Side-chain replacements in a minibinder against a putative Pyrobaculum protease

Target, a putative protease from Pyrobaculum: MPKPGLARLGAISALVLAAAAYGLSLTDRWNDLAGGVQIEVGYDQTPDRYFTVGYCSLGVAVYWYESGSRVFGYLTAGHCTNSQYQDAVYQPYRNLNVGDNNYIGTVIRDSYYSGTTPVIDAALIKIEASSRTVRPWIATSAVGFQTDALVNWYYTIVNAPQDPGGSRYSKLGYRCGYDWGLKIDKVTYVIDENGIIALVYRLIKDGGGRINACQGDSGGPVFYMWSQRIDSMVVYYANVLGLIKGVNDVSNPTAIYVTPIDEALNRLQVYLYTL

Starting binder: MPRFRRRKGSGNSKWGLQDVEELDIEGLIEAAKAQVEALKEEKREIERELRRARGREREELEEELADVEKAIESAEEFLEEAEAEYAEQKRRRR

Predicted complex (target, then binder):
Amino acid sequence: MPKPGLARLGAISALVLAAAAYGLSLTDRWNDLAGGVQIEVGYDQTPDRYFTVGYCSLGVAVYWYESGSRVFGYLTAGHCTNSQYQDAVYQPYRNLNVGDNNYIGTVIRDSYYSGTTPVIDAALIKIEASSRTVRPWIATSAVGFQTDALVNWYYTIVNAPQDPGGSRYSKLGYRCGYDWGLKIDKVTYVIDENGIIALVYRLIKDGGGRINACQGDSGGPVFYMWSQRIDSMVVYYANVLGLIKGVNDVSNPTAIYVTPIDEALNRLQVYLYTL
Amino acid sequence: MPRFRRRKGSGNSKWGLQDVEELDIEGLIEAAKAQVEALKEEKREIERELRRARGREREELEEELADVEKAIESAEEFLEEAEAEYAEQKRRRR
């Protein structure tokens, strides 16, 4: 039987992905949503009282079933959300000057405010805006990444990671962009600024040194990138490791802590969306 | 859907990316003990409020109490596992 990823990744899929990337930065409005783009999470207790909970990055596309029908969403970091309300999500941010305010959906579940010890720092956004298409993509650029970089190639998410060790990983967050050459140093526990103990992978840069991560990157994907030549084209794929949670020192990050994707998928009872 | 507790923002930063502290086994034990103690204090506060609560307020407090009891059980189980790991590490160092 053909691999599911290969069947989804024919020449037509690769060409569509390349065309969708032209002229967009991670902080632009994306009608075809992709992992790593800017989101704003907030809540509205009344029409006149909106509160921003956080500016974060969209993680990875997922699906589940409601009344027998497949529905789609995205994961992000749970610490980007508020435990008391179904938070509204905007992409790239809430903008009252556009007709739909850039609304994309709501946070409907999380594994962060669960009360368990440890937690899995993740949240589920149900995509509800008809103007937006859920794609199994990670936004990226062929060059080093800041929020203003043009995005050239999309990675198609094909599988959850089969071996979290040994591989070299990339991260993408909307604010600091892309970094690569990250290796899993250990599986461990951290206590965060909210006093919550979470299970994480710790990743460090191969050869040591500073990681290109900053405030706003939380929830963004961490993934192993690979490629396949199909005819005269190179098509890129991503195997998802997890979601960005935090760093050892925001002013000088040399370790990045990552929510394991398989734990997030299990706790939130969702499936990774792949083509 | 019941929620256990409010989000605690230690720096009031609305920018997602946290400083986190990696704990060794002794630090995990201390953190788990502090968590258990804090949750037991919260349980006692809820129980005090329940003595005078009625109607919907009582139903909400009973739900909070059940959530806190589950959280205590989870934290105590984690603490027990951490203490067992610490004891095992000490045996290997001898």

All structures, and all judgments of whether a replacement strengthens, weakens or preserves binding, are computed rather than measured.

Trial 1. S13->N replaces a binder loop serine that grazes target Q215. Set against the starting sequence, the variant is predicted to be an equivalent binder. N13 also just reaches Q215, suggesting that either small polar side chain contributes little. Binder G16 loses its backbone-to-backbone hydrogen bonds with target D217 and S218 at no evident cost. The starting binder remains the parent sequence.

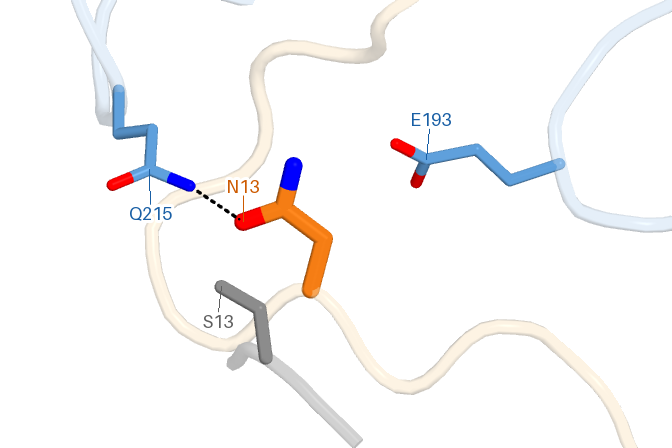
S13->N near target E193 and Q215, with the old side chain gray, the new one orange and target residues blue. Here and below, any dashes link polar atoms that lie close in one sampled model; only those that persist from model to model count as bonds in the text.

Trial 2. R6->G removes a loop side chain in marginal contact with target S83 and Y113. The replacement leaves predicted affinity about as it is. G6 makes no lasting contact, so the arginine probably adds little. The parent sequence stays.

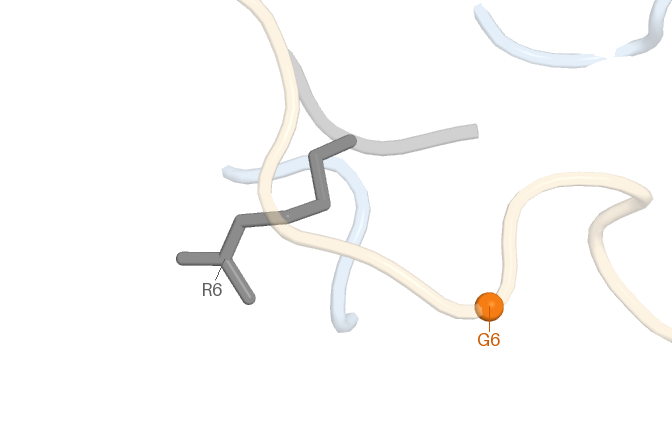
R6->G, with the old binder overlaid on the new pose and no target residue near enough to draw.

Trial 3. F4->Y adds a hydroxyl to a loop ring resting against target G115. It has no appreciable effect on modelled binding. Y4 lies against neighboring target S114 instead, apparently trading one modest contact for another. The replacement is not kept.

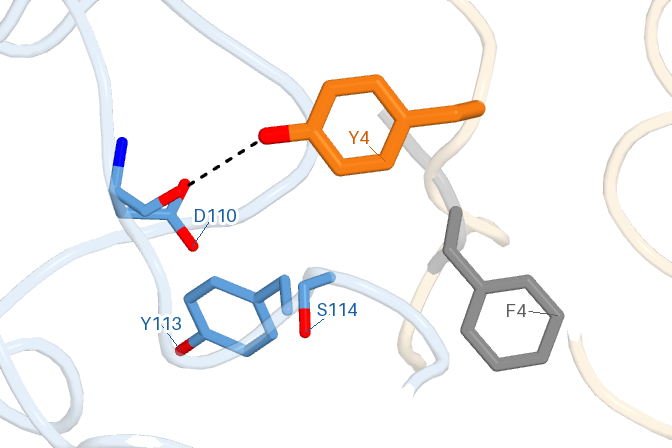
F4->Y beside target D110, Y113 and S114, with the old binder overlaid on the new pose.

Trial 4. L17->Q, D19->H and Q35->R come together. Loop residue L17 nestles among target A213, C214, Q215, G246 and V247, with its backbone hydrogen-bonded to S218. Binder D19 hydrogen-bonds to target E193 and V250 but sits near the like charges of E193 and D249. Q35, in the binder's first helix, brushes target T117 and G195. The set has a neutral influence on predicted binding. Q17 keeps the S218 bond but loses the leucine's packing, H19 bonds to the backbone of target N248, and R35 skims target G115 and T117. Binder W15 gains contact with target G216, while binder G16 loses its backbone bonds to G216, D217 and S218. Relief of charge repulsion may offset the losses, but the replacements' effects cannot be separated. The parent sequence stays.

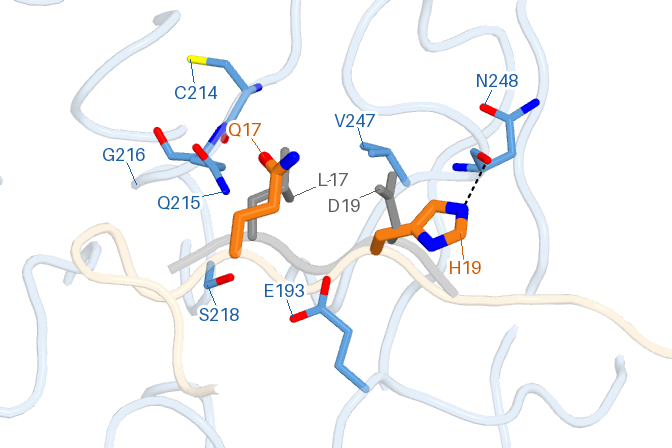
L17->Q and D19->H among target E193, C214, Q215, G216, S218, V247 and N248.

Trial 5. R7->M, L17->K and E21->D all alter loop positions. R7 grazes target N194, L17 fills the pocket around target A213 and V247, and E21 both leans on target I191 and pairs with its backbone. The computed outcome against the parent sequence is negative for binding. M7 only brushes target Y43 and N82. K17 gives up the pocket for glancing contacts that include target H79, E193 and N194, and D21 retains only the backbone pairing. Hydrogen bonds also disappear from binder G16 to target G216 and D217, and from binder Q18 to target H79. The cost of burying a charged lysine is a plausible cause, though the other replacements may contribute. None is kept.

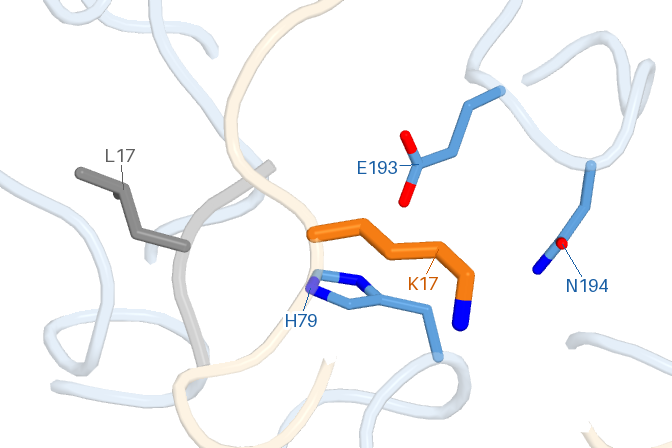
L17->K near target H79, E193 and N194, with the old binder overlaid on the new pose.

Trial 6. E21->T puts a short, branched, neutral side chain in place of the glutamate lying along target I191. Predicted binding by the variant resembles that of the parent sequence. T21 keeps both the packing and the backbone bond, which suggests the negative charge is dispensable. Binder E22 gains packing against target K186, while binder L17 loses contact with target Q215 and binder G16 loses its bond to the target S218 backbone. The parent sequence stays.

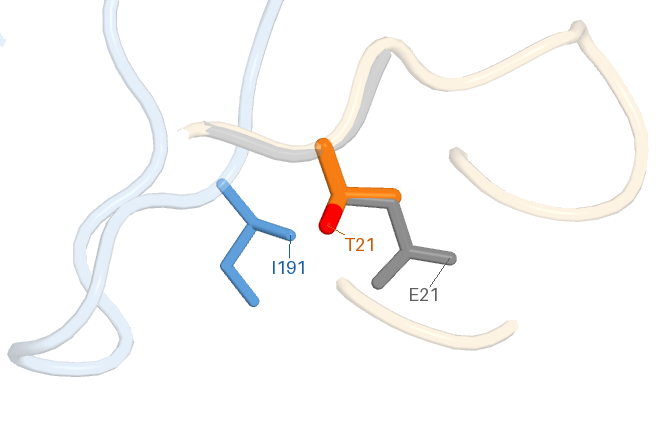
E21->T beside target I191.

Trial 7. R6->E reverses the charge of the arginine that skims target S83 and Y113. Compared with the parent sequence, the variant is expected to be an equivalent binder. E6 finds no stable partner. Since glycine fares similarly, this side chain seems to matter little, and R6 is retained.

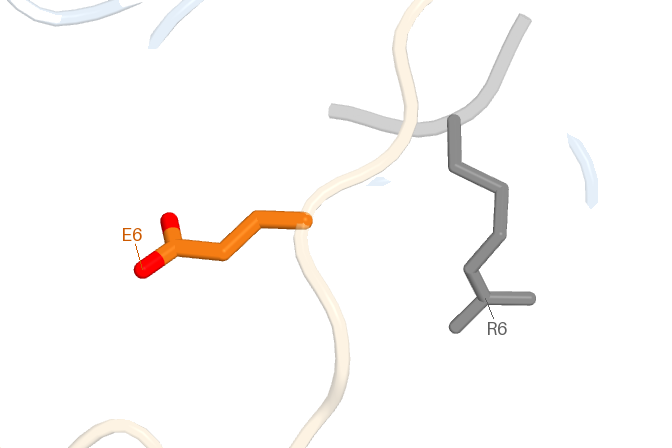
R6->E, with the old binder overlaid on the new pose and no target residue near enough to draw.

Trial 8. R5->F puts an aromatic ring in place of another loop arginine that only brushes target S83 and Y113. The replacement improves predicted affinity. F5 settles against target G115 and I196, and binder M1 gains contact with target Y113, while binder F4 leaves G115. The ring probably suits this nonpolar patch better than a flexible, charged side chain does. The variant becomes the parent sequence.

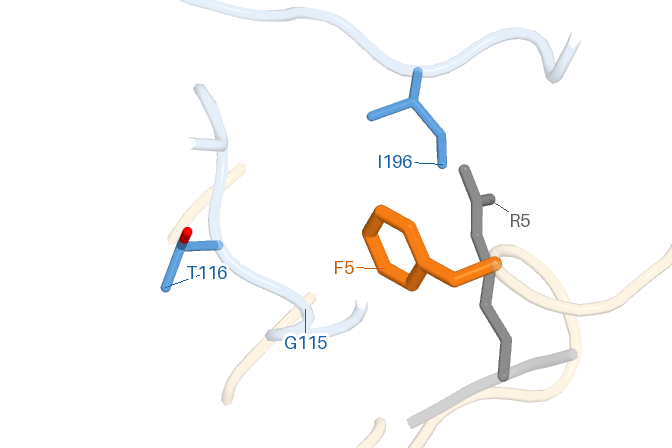
R5->F beside target G115, T116 and I196, with the old binder overlaid on the new pose.

Trial 9. Q18->E, L23->F and L28->M are combined. Loop residue Q18 lies against target H79 and D192, hydrogen-bonds to H79 and K245, and pairs with the backbone of K245 and V247. Binder L23 rests on target I191, and L28, in the first helix, on target Y189. The combination greatly weakens predicted binding. No reliable bound arrangement emerges, so the new contacts are unknown. A negative charge beside D192 may be repelled, or the altered hydrophobic side chains may fit poorly. The set is dropped.

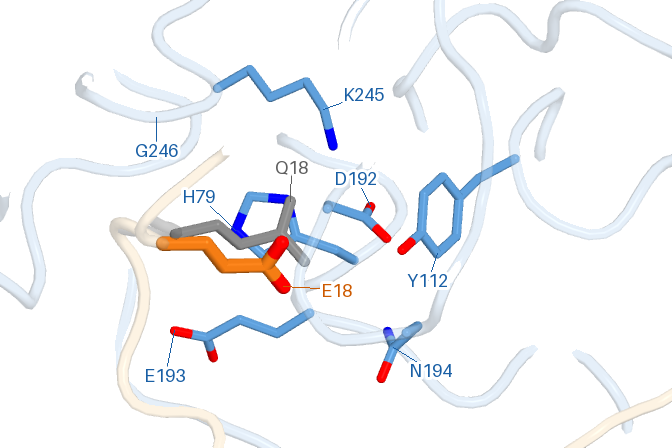
Q18->E among target residues including H79, D192, E193 and K245.

Trial 10. A32->N enlarges a first-helix alanine that just reaches target I197. The replacement strongly disfavors binding in the prediction, and the binder cannot be placed with confidence. The alanine's slight contact does not by itself explain so large a loss. A bigger polar group may crowd a tight nonpolar space, and asparagine also supports helices less well. A32 stays.

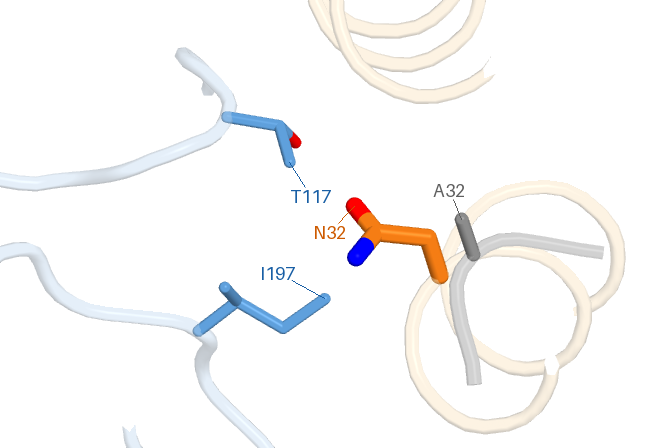
A32->N near target T117 and I197, with the variant overlaid on the earlier design's pose.

Trial 11. G11->N, W15->Y and E21->K are made together in the loop. G11 has no lasting contact, W15 lies against target Y55, R175 and Q215, and E21 in this parent sequence only pairs with the target I191 backbone. The computed outcome is positive for binding. N11 remains free of the target, Y15 keeps the tryptophan's partners, K21 adds packing against I191, and binder Q18 gains contact with target E193. Lysine's long aliphatic stem may cover I191 well, but no replacement can be credited alone. All three enter the parent sequence.

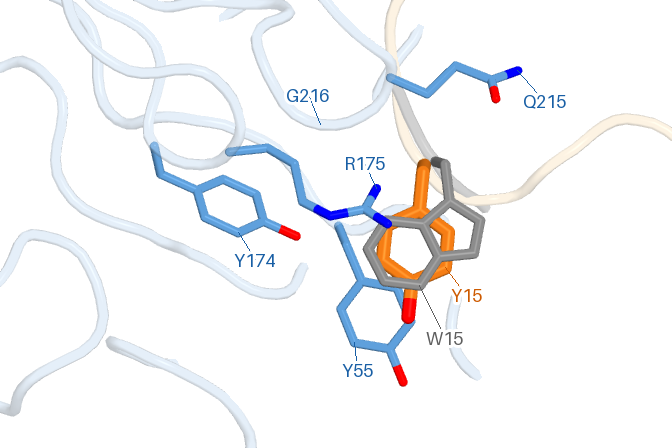
W15->Y among target Y55, Y174, R175, Q215 and G216.

Trial 12. K14->R, E22->I and F78->H are combined. K14 touches target T52 and pairs with the backbone of Y55. Binder E22 forms salt bridges with target K186 and R202, contacts T188 and hydrogen-bonds to Y257. F78, in the binder's second helix, sits against target T117, P118, Y189 and I197. Predicted binding by the variant trails far behind that of the parent sequence, and no dependable complex is obtained. Isoleucine cannot form the glutamate's salt bridges, and histidine is more polar than phenylalanine, so either could be responsible. The set is dropped.

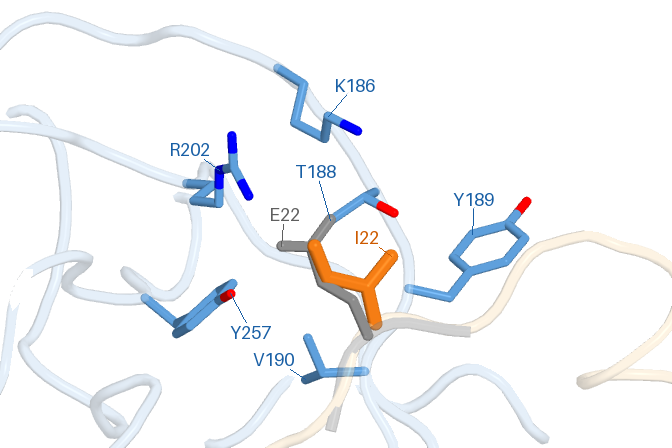
E22->I among target residues including K186, T188, R202 and Y257.

Trial 13. K21->P, A32->T and F78->Y span the loop and both helices. K21 pairs with and leans on target I191, A32 grazes target I197, and F78 covers the target patch around P118 and Y189. Set against the parent sequence, the variant is predicted to be a far weaker binder. Its placement is too uncertain to assign contacts. Proline lacks the amide hydrogen used in backbone pairing, while threonine and tyrosine add bulk and polarity near I197. Any of these might explain the loss, and none is kept.

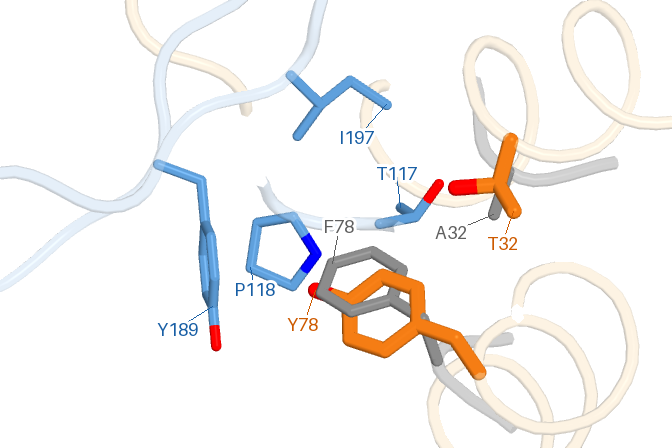
F78->Y and A32->T near target T117, P118, Y189 and I197.

Trial 14. R3->F replaces a loop arginine that forms a salt bridge with target D110 in the starting complex but has no stable contact in the parent sequence. The replacement weakens predicted affinity. F3 finds no partner either, while binder M1 loses target Y113 and binder F5 loses target G115 and I196. The effect appears indirect, perhaps through rearrangement of the binder's N-terminal segment. R3 stays.

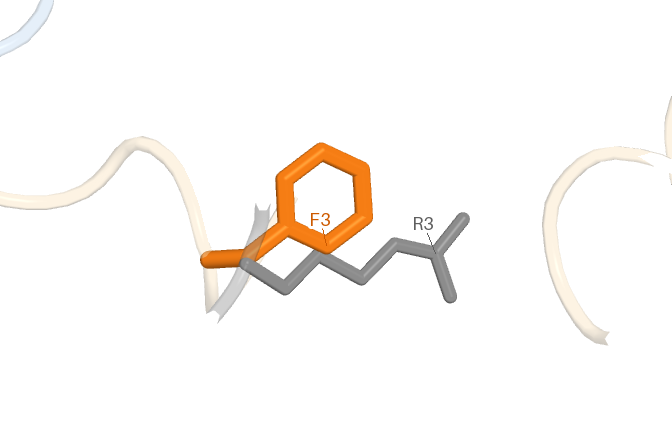
R3->F, with no target residue near enough to draw.

The best design overall comes from trial 11. It carries R5->F, G11->N, W15->Y and E21->K, has a confidently modelled interface, and is predicted to bind better than the starting binder.

Final binder: MPRFFRRKGSNNSKYGLQDVKELDIEGLIEAAKAQVEALKEEKREIERELRRARGREREELEEELADVEKAIESAEEFLEEAEAEYAEQKRRRR

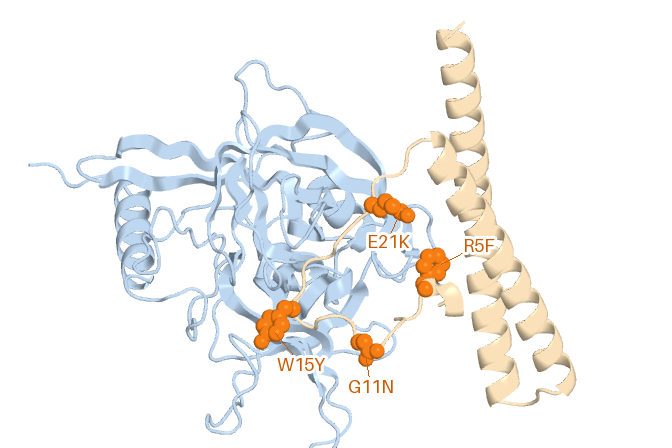
The final complex, with the target pale blue, the binder pale orange and side chains that differ from the start as orange spheres.

For this target, the predictions favor an extended binder segment at positions 14 to 22 that pairs with the target backbone at Y55, G216 to S218, K245, V247 and I191. Along it, the favored design has an aromatic ring at 15, glycine at 16, leucine in the pocket at 17, a neutral hydrogen-bonding glutamine at 18 and valine at 20 against target V190 and Y257. Lysine at 21 lies along target I191, and glutamate at 22 faces target K186 and R202. Most of these preferences rest on contacts or combined replacements, and there is some latitude: threonine is tolerated at 21, as is glutamine at 17 alongside H19 and R35.

Elsewhere, the predictions favor phenylalanine at binder position 5 against target G115 and I196, the only gain traced to a single replacement. They also favor nonpolar L28, A32 and F78 on the binder helices, facing target Y189 and I197. They disfavor asparagine at 32 and phenylalanine at 3, each tested alone. With less certainty, because each came with other replacements, they argue against lysine at 17, glutamate at 18, proline at 21, loss of the acid at 22 and more polar rings at 78.